# Designing a minibinder against a colicin E3/pyocin S6 family cytotoxin

A tyrosine on a loop marks the binding site on this target, a colicin E3/pyocin S6 family cytotoxin from Pseudomonadota. Nearby lie prolines, an arginine and a run of glycines.

Target sequence, possibly one domain of the protein: MLANQRNRTLGLSKYIPAPKDLPGYPDAVSVKRKTPVQGGGMLRKRWKLKGGCICEWDSQHGEVEMYTKRGKHMGAFDPQTGAAIPGKGADPTRMIEP

Starting minibinder, 93 residues: QEIDLDEPNVEVYYKKLDDGSIAVEIDTKKRLYNKIIEPDGTAYLPYWEGGELFQRELSREELKRHMEAVKKFNREVFDLLIKEFPEHLGEFQ

The predicted pose of the binder on its target:
């Protein structure tokens, strides 16, 4: 049994790291980052899916922001299930560099 | 599992957090290595298990190896960490 005796649950977490894998997107492949994050020298962790869609990590909410292969926003999705997050649908004003 | 200092194509990123902590991410394209360094010098490894987020505190030796990796792969982020937390990280210069 492997238990981390020093575990601390982040709960209402101040920073949510990208998971190693995206179970909701098993075909996701890590690619070059391009999108700056407010507050530092960080670019958002990025993957591409089989169909060309682009996923970017939202470290504030622990969600996947989905974009078309041309960089158009499609909404936020749960990294574990792949489900769309209610109330966080496509915003046509949001674009990223593909 | 510790990053090999001879890894090619390593990128190091950081984000200053609202409470004064600094999140550091080392990306080797194979794995992500995340640490959160707090102003009091405590450092944590956040990780996912069973869909939930946990942290464990780094030992001093683990923090030393993390700082060595940051220094090797991105001297600017290393210097930033030392500048922000000199009392607790200055020994790694």
């Amino acid at each position: 049994m492997l238990a981390n005796q020093r575990n601390r649950t982040l709960g209402l977490s101040k920073y949510i790291p990208a998971p190693k894998d995206l179970p909701g997107y098993p075909d996701a492949v890590s690619v070059k980052r391009k999108t700056p994050v407010q507050g530092g020298g960080m670019l958002r962790k990025r993957w591409k899916l089989k169909g060309g869609c682009i996923c970017e990590w939202d470290s504030q909410h622990g969600e996947v922001e989905m974009y078309t292969k041309r960089g158009k926003h499609m909404g936020a999705f749960d990294p574990q299930t792949g489900a769309a997050i209610p109330g966080k649908g496509a915003d046509p004003t949001r674009m990223i560099e593909p | 599992q510790e990053i090999d200092l001879d890894e090619p194509n390593v990128e190091v990123y950081y984000k200053k957090l609202d409470d004064g902590s600094i999140a550091v991410e080392i990306d080797t394209k194979k794995r992500l290595y995340n640490k959160i360094i707090e102003p009091d010098g405590t450092a944590y490894l956040p990780y996912w298990e069973g869909g939930e987020l946990f942290q464990r505190e780094l030992s001093r030796e683990e923090l030393k190896r993390h700082m060595e990796a940051v220094k090797k792969f991105n001297r600017e982020v290393f210097d930033l960490l030392i500048k922000e937390f000199p009392e607790h990280l200055g020994e790694f210069q």

The structures and binding effects described here are inferred by computation and have not been measured. Each round makes substitutions in the parent sequence, meaning the best binder so far.

## Round 1: E25Y

Problem: Glu25, on the binder's second strand, forms a salt bridge with target Arg33. Does E25Y compromise predicted binding?

Solution: Yes, severely, and the parent sequence stays. The variant cannot be placed reliably on the target. Tyrosine removes a negative charge beside the arginine and adds bulk, and either could be responsible.

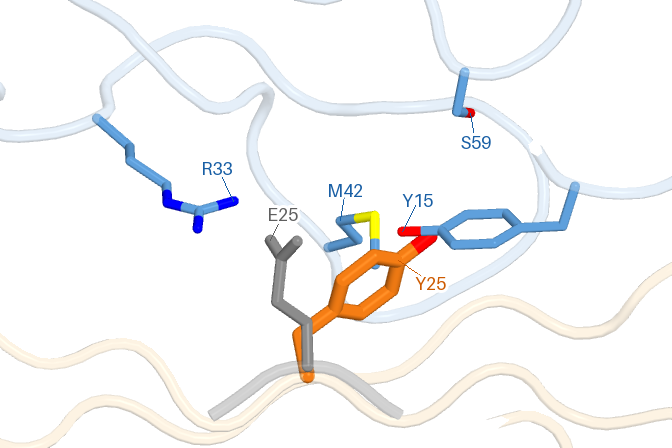
E25Y laid onto the earlier design's pose, with the old side chain gray, the new one orange, and target Tyr15, Arg33, Met42 and Ser59 blue. Each close-up shows one of several predicted models, with close polar atoms joined by dashes; only those that persist from model to model count as bonds in the text.

## Round 2: W48M

Problem: Trp48, on the binder's fourth strand, rests against target Ile16, Pro19 and Trp57 and hydrogen-bonds to the backbone of target Pro17. How does W48M change predicted affinity?

Solution: It falls, so tryptophan stays. Methionine keeps only the Ile16 contact, and the binder shifts, trading contacts elsewhere. A flexible chain probably cannot replace the broad ring and its hydrogen-bond donor.

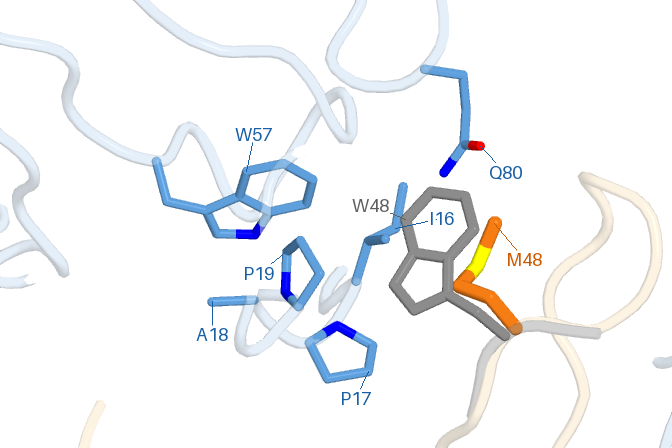
W48M beside target Ile16, Pro17, Pro19 and Trp57.

## Round 3: N34Y

Problem: Asn34, on the binder's third strand, touches target Pro17. Is the binder improved by N34Y?

Solution: It appears not; predicted binding worsens, and the substitution is dropped. Tyrosine touches target Pro17 and Ala18 and hydrogen-bonds to the latter's backbone. These added contacts do not explain the decline, though the large ring may be awkward to accommodate.

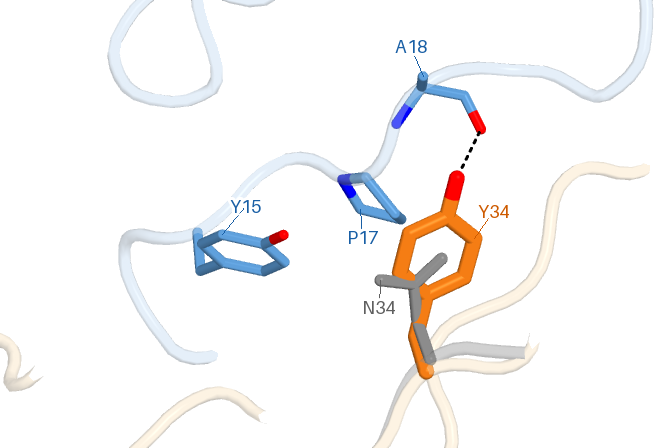
N34Y beside target Tyr15, Pro17 and Ala18.

## Round 4: E57Q

Problem: Glu57, on the binder's fifth strand, has no lasting contact with the target. Does E57Q compromise predicted binding?

Solution: No, it roughly matches the parent sequence, which is retained. Glutamine also finds no regular partner, so this charge seems to matter little.

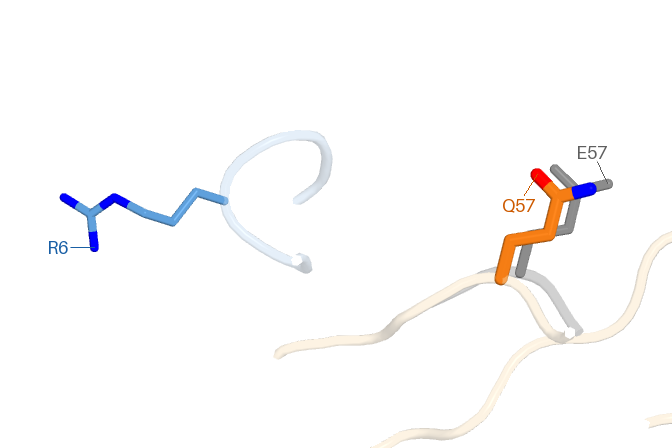
E57Q shown with target Arg6.

## Round 5: Y14W

Problem: Tyr14, on the binder's first strand, lies against target Gly40 and Gly41. It pairs backbone to backbone with target Gly41 and Met42, and its side chain hydrogen-bonds to the Gly41 backbone. What does Y14W do to predicted affinity?

Solution: Predicted affinity rises, and Y14W joins the parent sequence. Tryptophan keeps the packing and backbone pairing but gives up the side-chain hydrogen bond. Its wider ring may better cover the backbone that the glycines leave exposed.

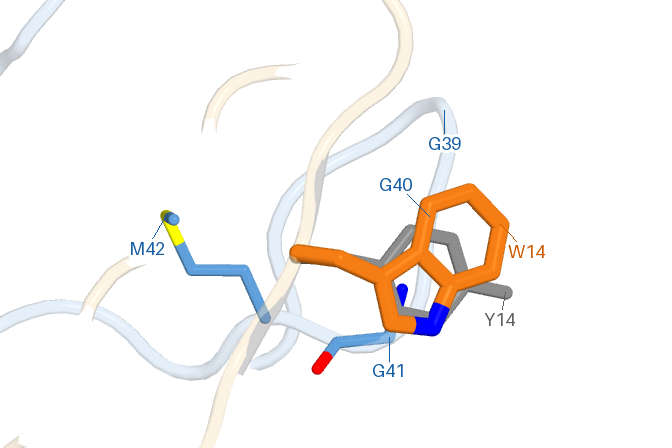
Y14W beside target Gly39, Gly40, Gly41 and Met42.

## Round 6: K15L

Problem: Lys15, on the binder's first strand, touches target Val37 and Met42. Is the binder improved by K15L?

Solution: It appears so; predicted binding strengthens, and K15L is carried forward. Leucine keeps both contacts and adds target Tyr15 and Gly39. A branched, uncharged side chain probably suits this largely nonpolar patch better than lysine does.

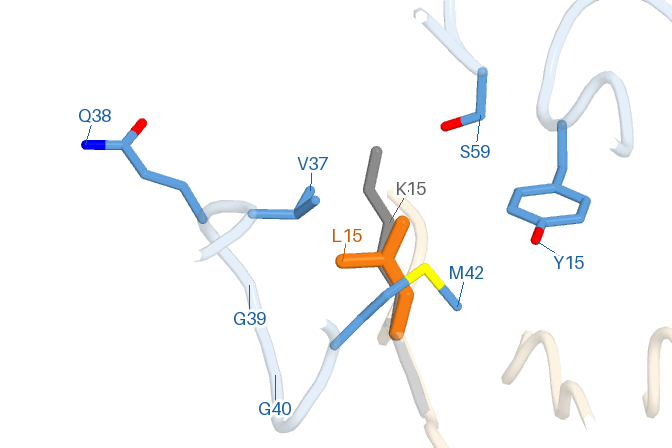
K15L among target Tyr15, Val37, Gly39 and Met42.

## Round 7: Y13R

Problem: Tyr13, on the binder's first strand, nestles against target Arg33, Gly41, Met42 and Leu43. Does Y13R compromise predicted binding?

Solution: Yes, greatly, so tyrosine stays. The new arginine still touches Met42 but brings its positive charge close to Arg33. The binder shifts, and its Asp27 loses a salt bridge to that same target residue. Repulsion and the loss of ring packing probably both contribute.

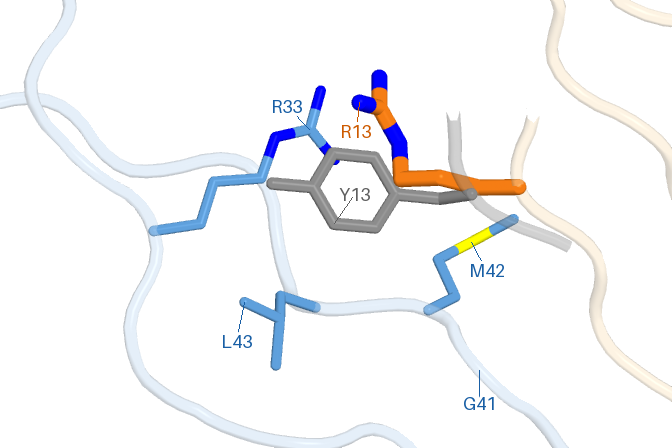
Y13R beside target Arg33, Gly41, Met42 and Leu43.

## Round 8: Y13F

Problem: Y13F removes only the hydroxyl from binder Tyr13, which meets target Arg33, Gly41, Met42 and Leu43. How does predicted affinity respond?

Solution: It holds about steady, and the parent sequence is unchanged. Phenylalanine keeps all these contacts except Gly41, suggesting that the ring matters more than the hydroxyl.

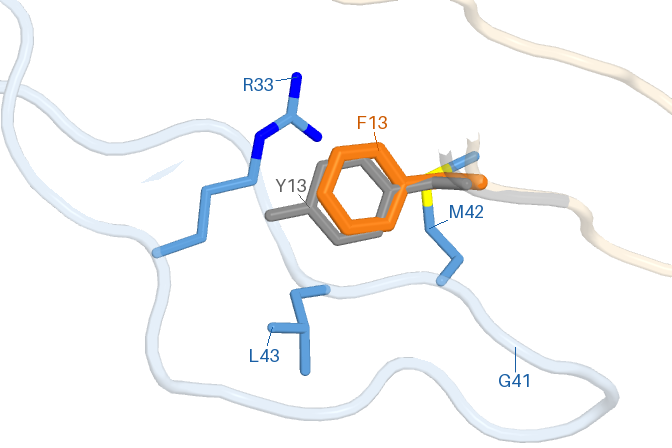
Y13F beside target Arg33, Gly41, Met42 and Leu43.

## Round 9: F54E

Problem: Phe54, on the binder's fifth strand, only grazes target Leu12. Is the binder improved by F54E?

Solution: It appears not; predicted binding hardly changes, and phenylalanine stays. Glutamate grazes the same leucine. Tolerance of such different chemistry suggests a position on the fringe of the interface.

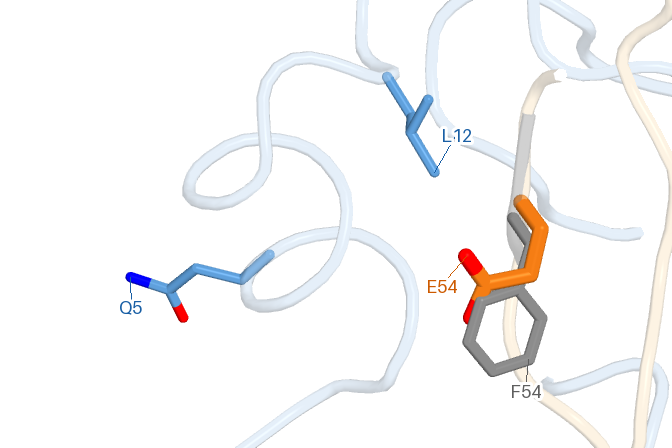
F54E shown with target Gln5 and Leu12.

## Round 10: L15I+K16H

Problem: Binder Leu15 contacts target Tyr15, Val37, Gly39 and Met42, while its neighbor Lys16 pairs backbone to backbone with target Gly39. Does L15I+K16H compromise predicted binding?

Solution: No, it is about level with the parent sequence, and neither substitution is kept. Both positions retain their contacts. Isoleucine plausibly supplies similar branched, nonpolar bulk, and a backbone hydrogen bond need not depend on the side chain.

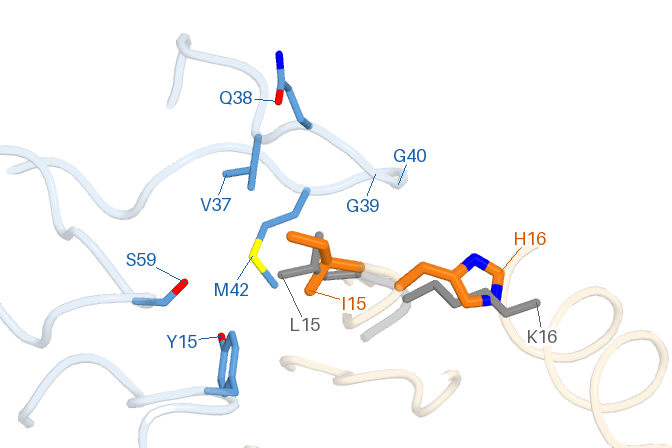
L15I+K16H among target Tyr15, Val37, Gly39 and Met42.

## Round 11: Y13I

Problem: Y13I puts isoleucine where binder Tyr13 meets target Arg33, Gly41, Met42 and Leu43. What happens to predicted affinity?

Solution: It falls sharply, and tyrosine remains. Isoleucine reaches Arg33 and Met42 but misses Gly41 and Leu43. Taken with the arginine and phenylalanine results, this suggests a need for a flat aromatic ring that extends to Leu43.

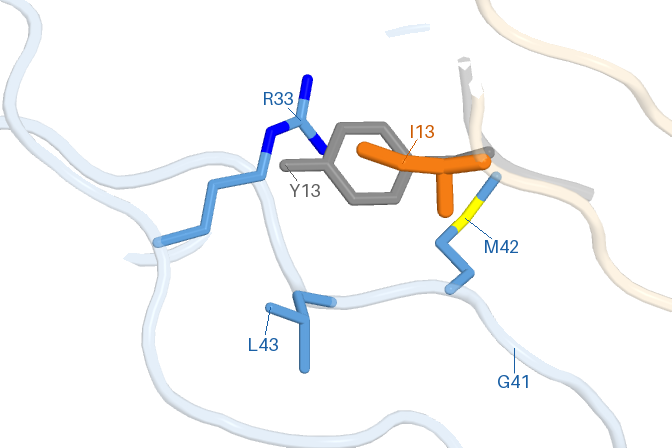
Y13I beside target Arg33, Gly41, Met42 and Leu43.

## Round 12: L32T

Problem: Leu32, on the binder's third strand, leans on target Lys45. Is the binder improved by L32T?

Solution: It appears not; predicted binding is much the same, and leucine stays. Threonine only brushes target Arg33 and Lys45. New contacts elsewhere, including those of binder Glu25 with target Tyr15 and Met42, may offset the lighter packing.

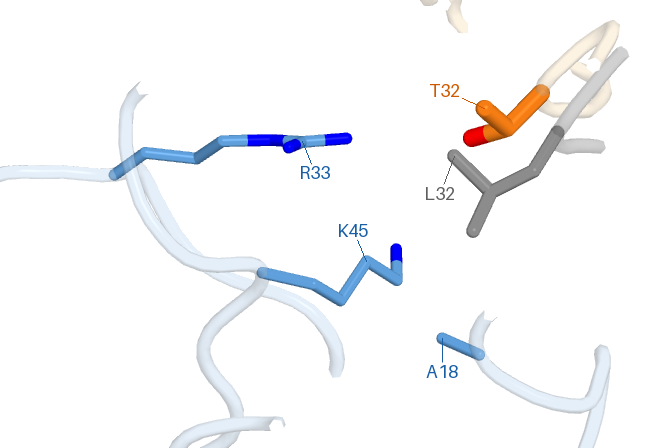
L32T beside target Ala18, Arg33 and Lys45.

## Round 13: N34D+P46L

Problem: Asn34 and Pro46, on the binder's third and fourth strands, both touch target Pro17. Does N34D+P46L compromise predicted binding?

Solution: No, it is a predicted improvement, and both enter the parent sequence. Each new residue touches target Tyr15 as well as Pro17, and the aspartate also hydrogen-bonds to Tyr15. Enclosing that tyrosine more fully may explain the gain, but neither substitution is tested alone, so neither can take the credit.

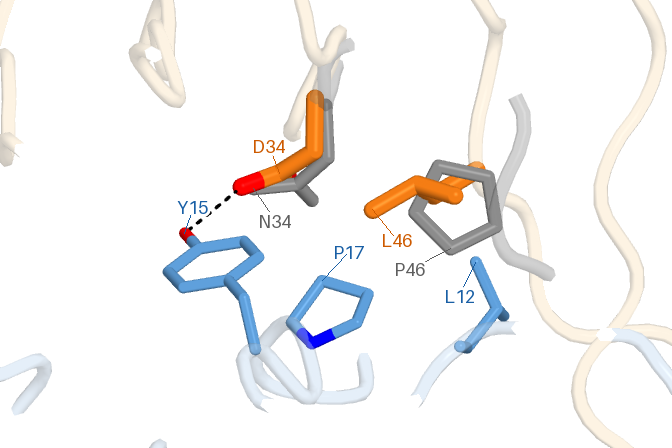
N34D+P46L beside target Leu12, Tyr15 and Pro17.

## Round 14: L15K+G51S

Problem: Binder Leu15 sits against target Tyr15, Val37, Gly39 and Met42, while Gly51, in a binder loop, skims target Gln80. How does L15K+G51S change predicted affinity?

Solution: It falls, and both substitutions are dropped. Serine makes fuller contact with Gln80, but lysine loses Tyr15 and Gly39. Round 6 points to lysine as the likely cause, while serine's own effect remains unknown.

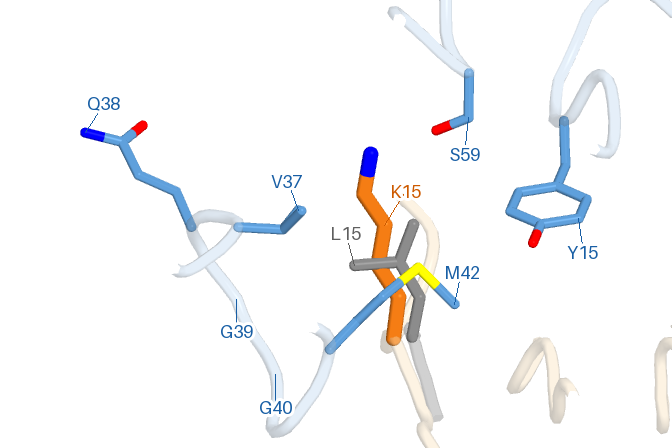
L15K among target Tyr15, Val37, Gly39 and Met42.

## Round 15: L32D

Problem: Binder Leu32 now rests against target Ala18 and Lys45. Is the binder improved by L32D?

Solution: It appears not; predicted binding worsens, so leucine stays. Aspartate forms a salt bridge with Lys45 but loses the packing, and binder Asp34 loses its hold on target Tyr15. Since the small, neutral threonine is tolerated, the charge may be at fault, perhaps by unsettling nearby Asp34, which the threonine variant lacks.

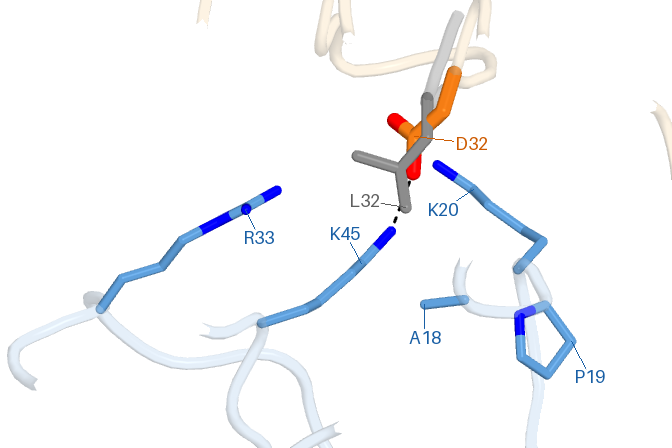
L32D beside target Ala18, Arg33 and Lys45.

## Round 16: G50N+E52I

Problem: Neither Gly50, in a binder loop, nor Glu52, on the binder's fifth strand, consistently touches the target. Does G50N+E52I compromise predicted binding?

Solution: No, it roughly equals the parent sequence, which is retained. The new residues also make no lasting target contact, which probably explains why so little changes.

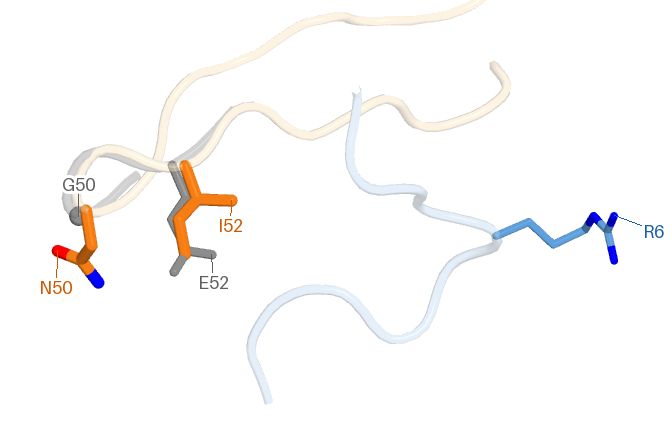
G50N+E52I shown with target Arg6.

## Round 17: L15M

Problem: Binder Leu15 fits among target Tyr15, Val37, Gly39 and Met42. What does L15M do to predicted affinity?

Solution: Predicted affinity falls, and leucine is kept. Methionine holds the other contacts but misses Gly39, as lysine does. Leucine and isoleucine both reach that glycine, so a branched shape seems to matter along with nonpolar character.

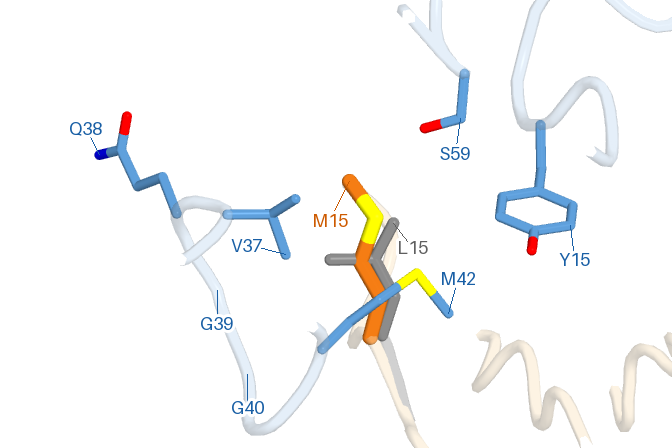
L15M among target Tyr15, Val37, Gly39 and Met42.

## The final design: Y14W+K15L+N34D+P46L

The best design overall has a confidently modelled interface and is predicted to bind far better than the starting one.

Final sequence: QEIDLDEPNVEVYWLKLDDGSIAVEIDTKKRLYDKIIEPDGTAYLLYWEGGELFQRELSREELKRHMEAVKKFNREVFDLLIKEFPEHLGEFQ

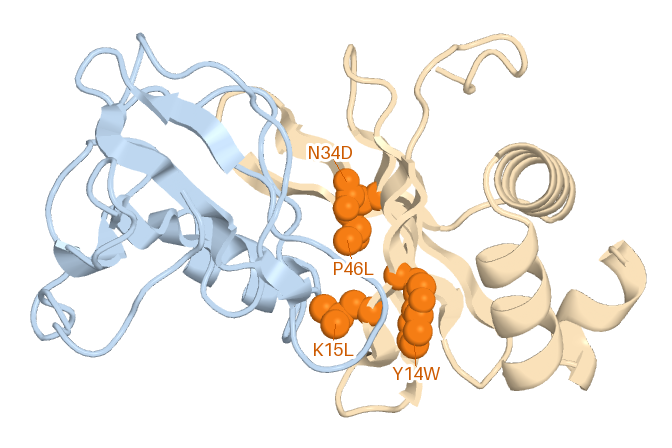
The whole final complex, with the target pale blue, the binder pale orange and the side chains that differ from the start as orange spheres.

## What does this target want from a binder?

The predictions favor a first strand whose backbone, at binder positions 14 and 16, pairs with the target's glycine-rich loop. Along that strand they favor tyrosine or phenylalanine at 13, tryptophan over tyrosine at 14, and a branched nonpolar residue such as leucine at 15.

They also favor surrounding target Tyr15. Binder Leu15, Leu17, Ala23 and Ile36 contact it, as do Asp34 and Leu46, which are supported only as a pair. Binder Trp48 covers the patch formed by target Ile16, Pro19 and Trp57. Binder Glu25 and Asp27 offer negative charge to target Arg33, though only Glu25 is tested by substitution.

The predictions disfavor arginine or isoleucine at binder position 13, lysine or methionine at 15, tyrosine at 25 or 34, aspartate at 32 and methionine at 48. The substitutions tried at 50, 52, 54 and 57 make little difference. An added hydrogen bond or salt bridge does not by itself ensure better predicted binding, so each is best judged by what happens to the contacts around it.